Nanobody side chains at a Roadblock/LAMTOR2 surface

A glutamate on the target's first helix is the landmark of this site, with the starting nanobody's CDR2 loop gathered around it. The target is a Roadblock/LAMTOR2 domain-containing protein from Candidatus Lokiarchaeota, possibly a single domain of it. Every structure and binding outcome here came from prediction, and none from measurement.

Target sequence: MDIEQLIPEFNAFQQEFPDFDLFIILASDGEVLYSSNPEKVNPEETRSLMHAWLKRESACMFGQKRYPILSWEPLQFAARNVKGKDALVGTITQSSYYLLAHLKAGAELAPAIGAIQLNRKFWKLI

Starting nanobody: QVQLQESGGGLVQAGGSLRLSCATSTHLSSRYVMAWFRQAPGKEREFVAVLFLSTGVTDYANSVKNRFTISRDNAKNTVYLQMNSLKPEDTAVYYCAAGTRPTGIHYPDRYDNWGQGTQVTVSS

Folding the sequences together gives this model.
Amino acid sequence: MDIEQLIPEFNAFQQEFPDFDLFIILASDGEVLYSSNPEKVNPEETRSLMHAWLKRESACMFGQKRYPILSWEPLQFAARNVKGKDALVGTITQSSYYLLAHLKAGAELAPAIGAIQLNRKFWKLI
Amino acid sequence: QVQLQESGGGLVQAGGSLRLSCATSTHLSSRYVMAWFRQAPGKEREFVAVLFLSTGVTDYANSVKNRFTISRDNAKNTVYLQMNSLKPEDTAVYYCAAGTRPTGIHYPDRYDNWGQGTQVTVSS
């Protein structure tokens, strides 16, 4: 994985899909390898989120908000904060990294579609 | 051992500009990543900006994006941080760092070489 080549790809992807406002790459052990906004990332929350995804828990916490999980699929993780109407989406990549992203409230992109777009773009890059 | 030396810190009014310099003791090969971090009193050292010497790719903390620019002058072995539209919350000791670890670039423990720091104080 080459972070310097990924940074422009995340920028271009966000321009194409402006509903996304945060990207996070986690190693298989939960280590935060990259974030487009490190100020919004708490490593303990991201480790707990991975656990909730893998163990198929009913919800995860992120940014001190609760997100009921809608899909635990390896290529289509999706969770939605009901109160704020924003979402978390994710996919495992070809090299077994966890790519997470946040969709703003009022996003046109459905969470499941957001996860599909992440996987299509980044499967081979990460 | 690579030595890093910051300069250019000082007192500046809100809305002003300042340019920090980080001189390196030797020419750094393209495998190095150069970064700026800052530390306000009572807080952890936090990421500000990064420059990949291999590609010239840069990245920024969101709190400084579009206001700060990291750059370098290969002829002078110097990395710069141009700071515009300064705010009181930018007040901190600014550190230059160099490392060769390509992941986790936002975390101080990924950098093996550090300057002594230079104080930037932004008055309201």

Residues are numbered sequentially along each chain, not by an antibody scheme. The binder's CDR2 met the target's helical Ile3, Glu4 and Ile7. CDR3 lay along target residues Glu31 to Pro38, which include a short strand from Leu33 to Ser35, and the framework reached Asn37 to Glu39. Each round was compared with the parent sequence, the best design up to that point.

Round 1. Asp59His replaced a CDR2 aspartate that packed against target Ile7 and hydrogen-bonded to target Tyr34. The variant's predicted affinity came out behind the parent's. No reliable pose emerged, but a small carboxylate is a good partner for a tyrosine hydroxyl, and the bulkier ring may not have reproduced that geometry.

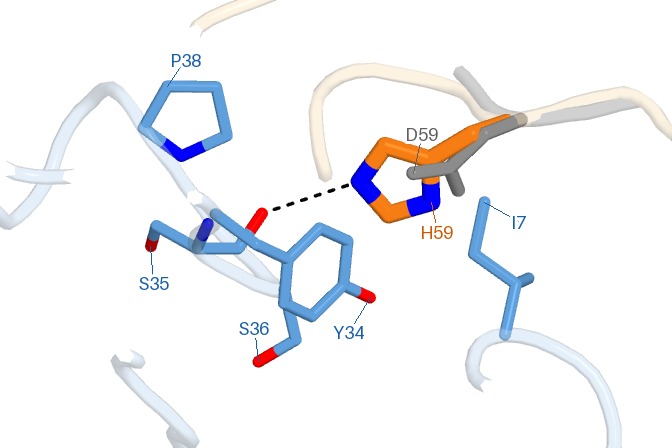
Asp59His near target Ile7, Tyr34 and Pro38, with the old side chain gray, the new one orange and target residues blue. The close-ups each come from a single predicted structure, whose polar contacts are dashed; the text follows the consensus of the predictions, so the two can differ.

Round 2. Val57Ile changed a CDR2 residue resting on target Glu4 and Ile7, while Gly104Asp changed a CDR3 residue whose backbone bonded to that of target Leu33. With both made, the binder was expected to bind far worse. It could not be placed with confidence. Isoleucine may have crowded the helix, or aspartate may have put an unwelcome charge beside the strand; the two effects could not be separated.

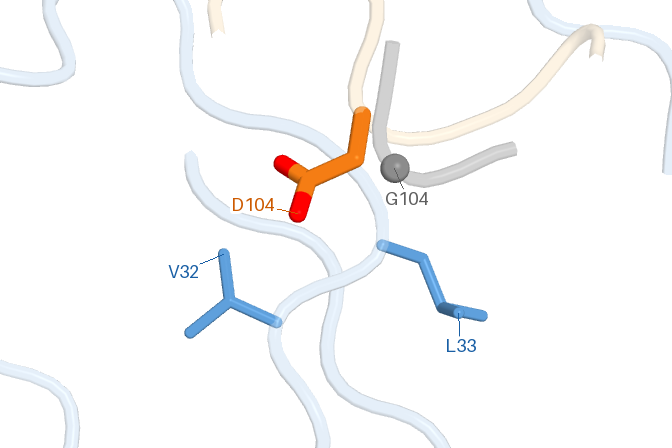
Gly104Asp beside target Val32 and Leu33.

Round 3. Thr55Phe put an aromatic ring where a CDR2 threonine had leaned on target Glu4. The computed verdict was greatly reduced binding. The complex had no trustworthy arrangement, so there were no contacts to explain the loss.

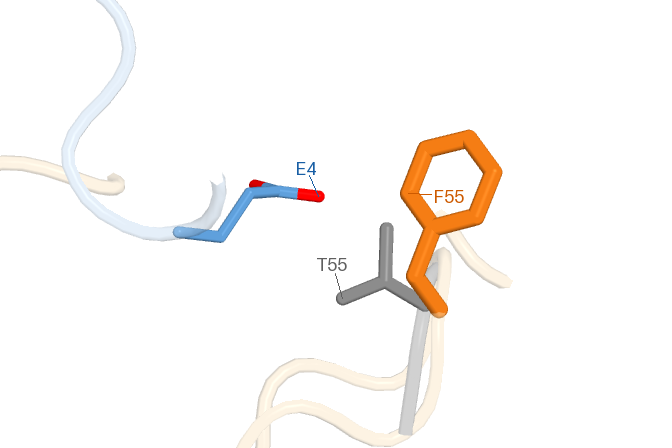
Thr55Phe at target Glu4, with the variant laid onto the earlier design's pose.

Round 4. Thr55Phe, at target Glu4, was now paired with Gly104Ala, at the backbone bond to target Leu33. It would seem that the pair left predicted affinity higher. Ala104 kept that bond, Phe55 packed against Glu4, and binder residues 55, 56 and 57 all gained backbone hydrogen bonds to Glu4. Since Phe55 alone had fared badly, alanine made the difference in this background, perhaps by stiffening CDR3 in a shape that suited the strand. Alanine was never tested alone. Both replacements entered the parent sequence.

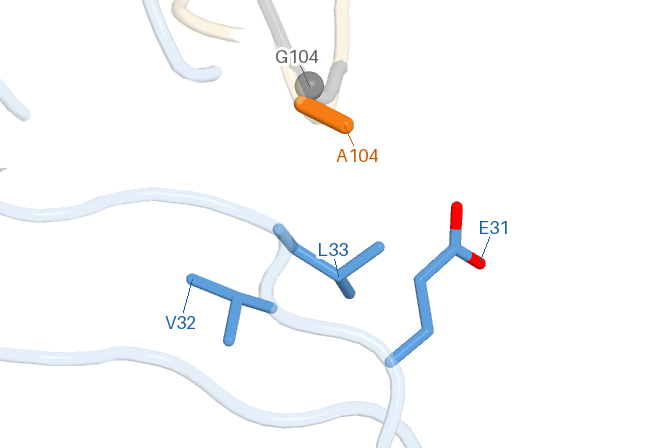
Gly104Ala alongside target Glu31, Val32 and Leu33.

Round 5. Asp59Thr exchanged the binder's contact with target Ile7 and Tyr34 for a short, neutral side chain. Owing to this replacement, the modelled complex weakened sharply. No dependable pose was found. With histidine and threonine both falling short, the likely requirement was the carboxylate itself, a strong acceptor for the tyrosine's hydrogen bond.

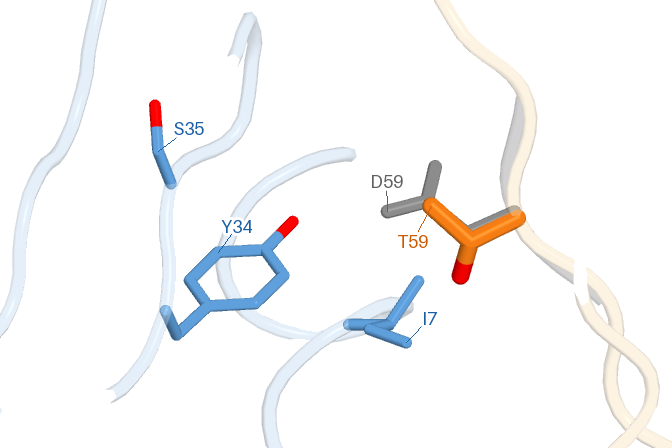
Asp59Thr near target Ile7, Tyr34 and Ser35, overlaid on the earlier design's pose.

Round 6. Ser54Gln and Phe55Val altered two binder residues at target Glu4: the serine had hydrogen-bonded to it, and the phenylalanine had supplied packing and a backbone bond. Predicted affinity came out far behind the parent's. The binding mode was left unresolved. Glutamine may have been too long for serine's place, or the branched valine may have distorted the turn.

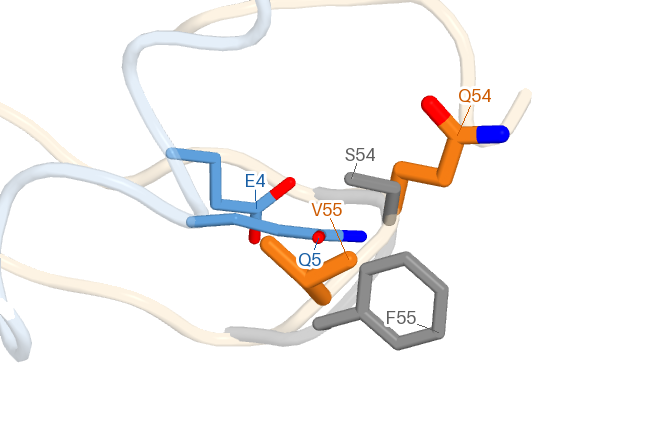
Ser54Gln and Phe55Val by target Glu4 and Gln5, superposed on the earlier design's pose.

Round 7. His106Asn and Tyr107Thr shrank two CDR3 residues. The histidine had packed against target Tyr34, Ser35 and Pro38 and bonded to the Ser35 backbone, and the tyrosine had covered target Val32 and Pro43. With these changes, the binder was predicted to bind much worse. No convincing pose remained. Small polar groups probably could not cover the surface that two rings had, though neither replacement could be blamed individually.

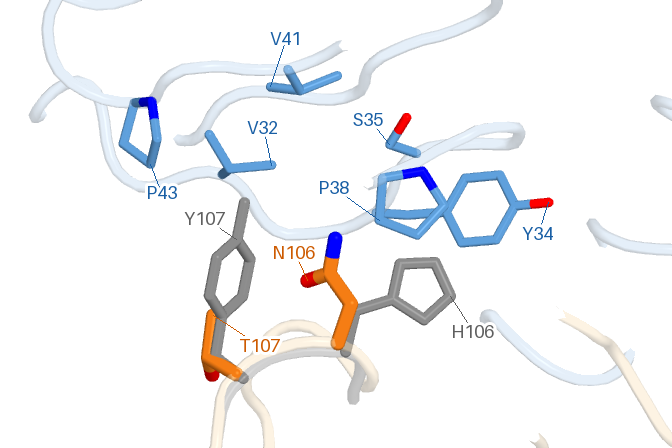
His106Asn and Tyr107Thr among target Val32, Tyr34, Ser35, Pro38 and Pro43, shown on the earlier design's pose.

Round 8. His106Arg changed only the binder's ring against target Tyr34, Ser35 and Pro38. The prediction was for a large drop in binding. Arginine still touched Pro38, but it packed on target Ser36 and bonded to that backbone instead, while binder Tyr107 gained contact with Ser35 and Pro38. Binder Gly56 and Asp59 lost their bonds to Glu4 and Tyr34, and framework Asn62 left target Asn37. The long side chain apparently shifted an interface that the compact ring had fitted.

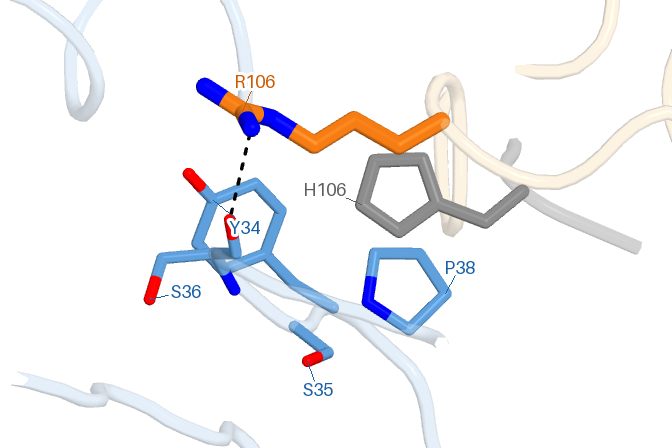
His106Arg with target Tyr34, Ser35, Ser36 and Pro38.

Round 9. Ala104Arg placed a long, positive side chain on the binder residue that paired with the backbone of target Leu33. This appeared to leave computed affinity far lower. The variant had no well-defined pose, even with the acidic target Glu31 nearby. As with the earlier aspartate, there may have been little room for anything beyond a methyl group where the backbones met.

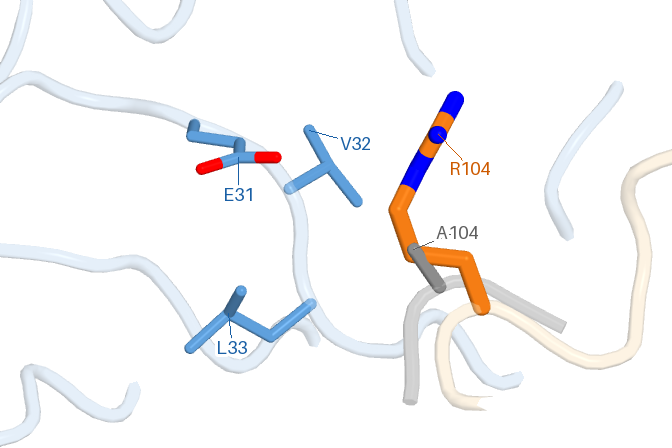
Ala104Arg next to target Glu31, Val32 and Leu33.

Round 10. Gly56Arg replaced a CDR2 glycine whose backbone bonded to target Glu4. As a result, the predicted complex weakened greatly. Its geometry was too uncertain to read. Glycine can adopt backbone angles that other residues resist, and the turn probably needed that freedom more than it needed a charge opposite to the glutamate's.

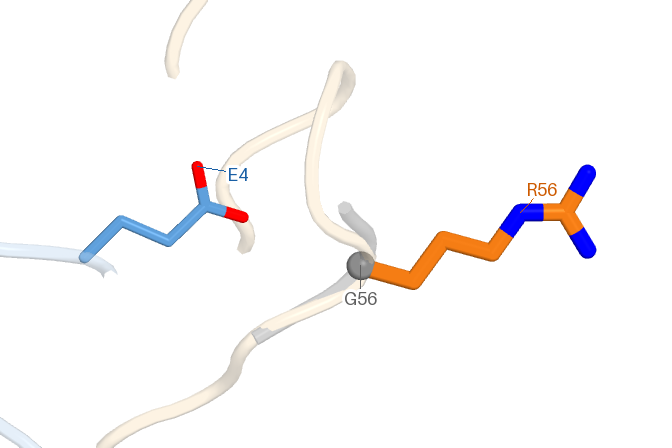
Gly56Arg near target Glu4, with the variant set onto the earlier design's pose.

Round 11. Pro102Lys changed a CDR3 proline that only grazed target Ile3. Set against the parent, the variant came out ahead in predicted affinity. Lysine also just brushed Ile3, so the contacts did not explain the gain. A positive charge near the acidic helix or a freer loop might have helped. Lys102 was carried forward.

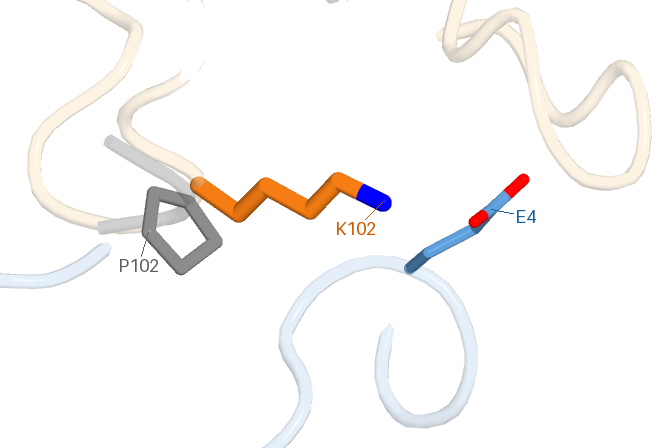
Pro102Lys in the vicinity of target Glu4.

Round 12. Phe55Asp changed the binder's packing and backbone contact with target Glu4, and Ile105Phe enlarged a CDR3 residue in faint contact with target Ile3 and Leu33. With both in place, binding was expected to be far worse. Phe105 packed against target Ile3, Ile7 and Tyr34, binder Lys102 formed a salt bridge with Glu4, and Ala104 packed on Leu33. However, Asp55 put a negative charge beside Glu4, and the bonds from binder Gly56, Val57 and Asp59 disappeared. Repulsion, a ring wedged into the interface, or both could have outweighed the added contacts.

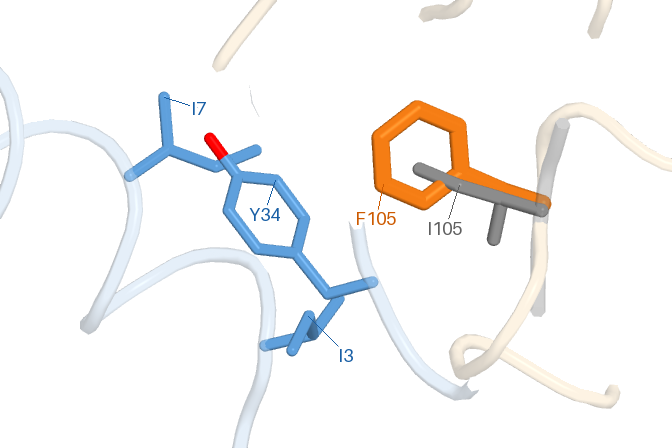
Ile105Phe against target Ile3, Ile7 and Tyr34.

Round 13. Phe55Arg replaced the binder's ring on target Glu4, and Lys102Pro restored proline at the glancing contact with target Ile3. The modelled verdict was essentially unchanged binding. Arg55 kept the packing and backbone bond and formed salt bridges with target Asp2 and Glu4, although binder Ser54 lost its hydrogen bond. Pro102 again scarcely touched Ile3. Because lysine had earlier beaten proline, arginine plausibly made up for its removal. The parent sequence was retained.

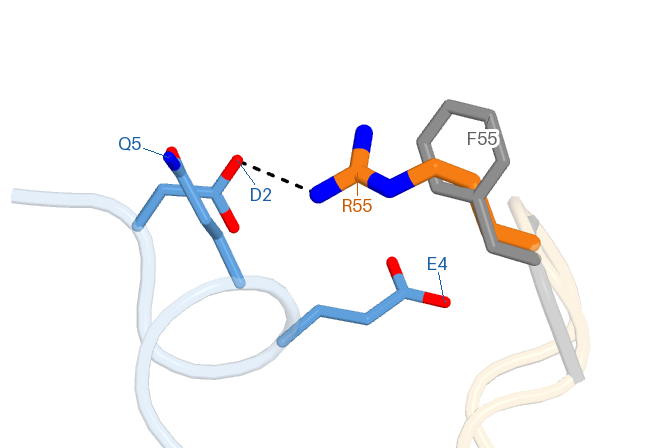
Phe55Arg with target Asp2, Glu4 and Gln5.

Round 14. Phe55Leu trimmed the binder side chain on target Glu4, and Arg110Tyr replaced the CDR3 residue that formed a salt bridge with target Glu31. It would seem that these left predicted affinity much lower. Leu55 preserved the same kinds of contact as phenylalanine, whereas Tyr110 offered Glu31 only a hydrogen bond. The missing charge pair was the more obvious suspect, but leucine's smaller surface could also have mattered.

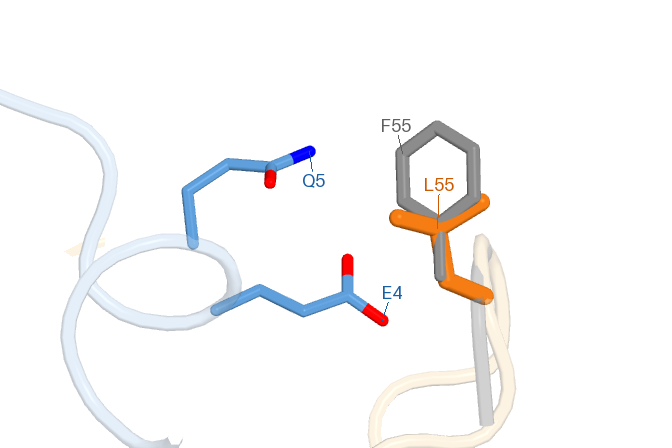
Phe55Leu beside target Glu4 and Gln5.

Round 15. Tyr107Leu changed the binder's ring over target Val32 and Pro43, and Arg110Asn changed its salt bridge to target Glu31. Owing to the two replacements, the computed complex weakened substantially. Leu107 hardly reached Val32, and Asn110 had no lasting contact. Binder Lys102 gained a salt bridge to Glu4 and Ile105 packed on Ile3, but Gly56 and Val57 lost their backbone bonds to Glu4. Losing the hold on one side of the site may have unsettled the other.

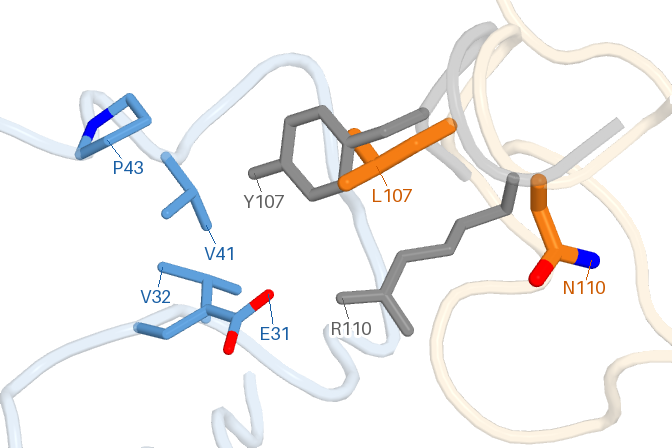
Tyr107Leu and Arg110Asn facing target Glu31, Val32, Val41 and Pro43.

The best design overall was that of round 11, carrying Thr55Phe, Pro102Lys and Gly104Ala. It was predicted to bind far better than the starting nanobody, with moderate confidence in the modelled interface.

Final nanobody: QVQLQESGGGLVQAGGSLRLSCATSTHLSSRYVMAWFRQAPGKEREFVAVLFLSFGVTDYANSVKNRFTISRDNAKNTVYLQMNSLKPEDTAVYYCAAGTRKTAIHYPDRYDNWGQGTQVTVSS

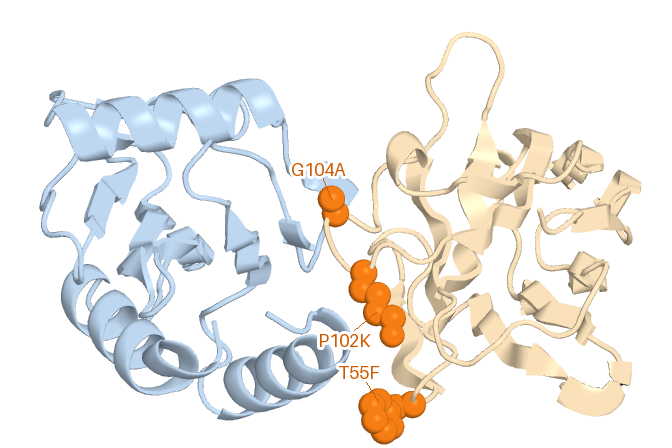
The whole final complex, with the target pale blue, the binder pale orange and side chains that differ from the start as orange spheres.

The predictions favored a CDR2 turn that surrounded target Glu4 with hydrogen bonds, from binder Ser54 and the backbones of residues 55 to 57, with glycine kept at 56. With Ala104 present, binder position 55 accommodated phenylalanine or arginine, both large enough to lie along the glutamate. Binder Asp59 was preferred opposite target Tyr34.

In CDR3, they favored a small residue at 104 for the backbone pairing with target Leu33, histidine at 106 against Tyr34, Ser35 and Pro38, and lysine over proline at 102. Less certainly, since they were changed only in pairs, they supported a ring at 107 over target Val32 and Pro43 and a positive charge at 110 for Glu31. The changes to avoid were long or charged side chains at 56 and 104, arginine at 106, loss of the carboxylate at 59, and probably an acid at 55. New contacts did not improve predicted binding in any variant that gave up backbone bonds to Glu4.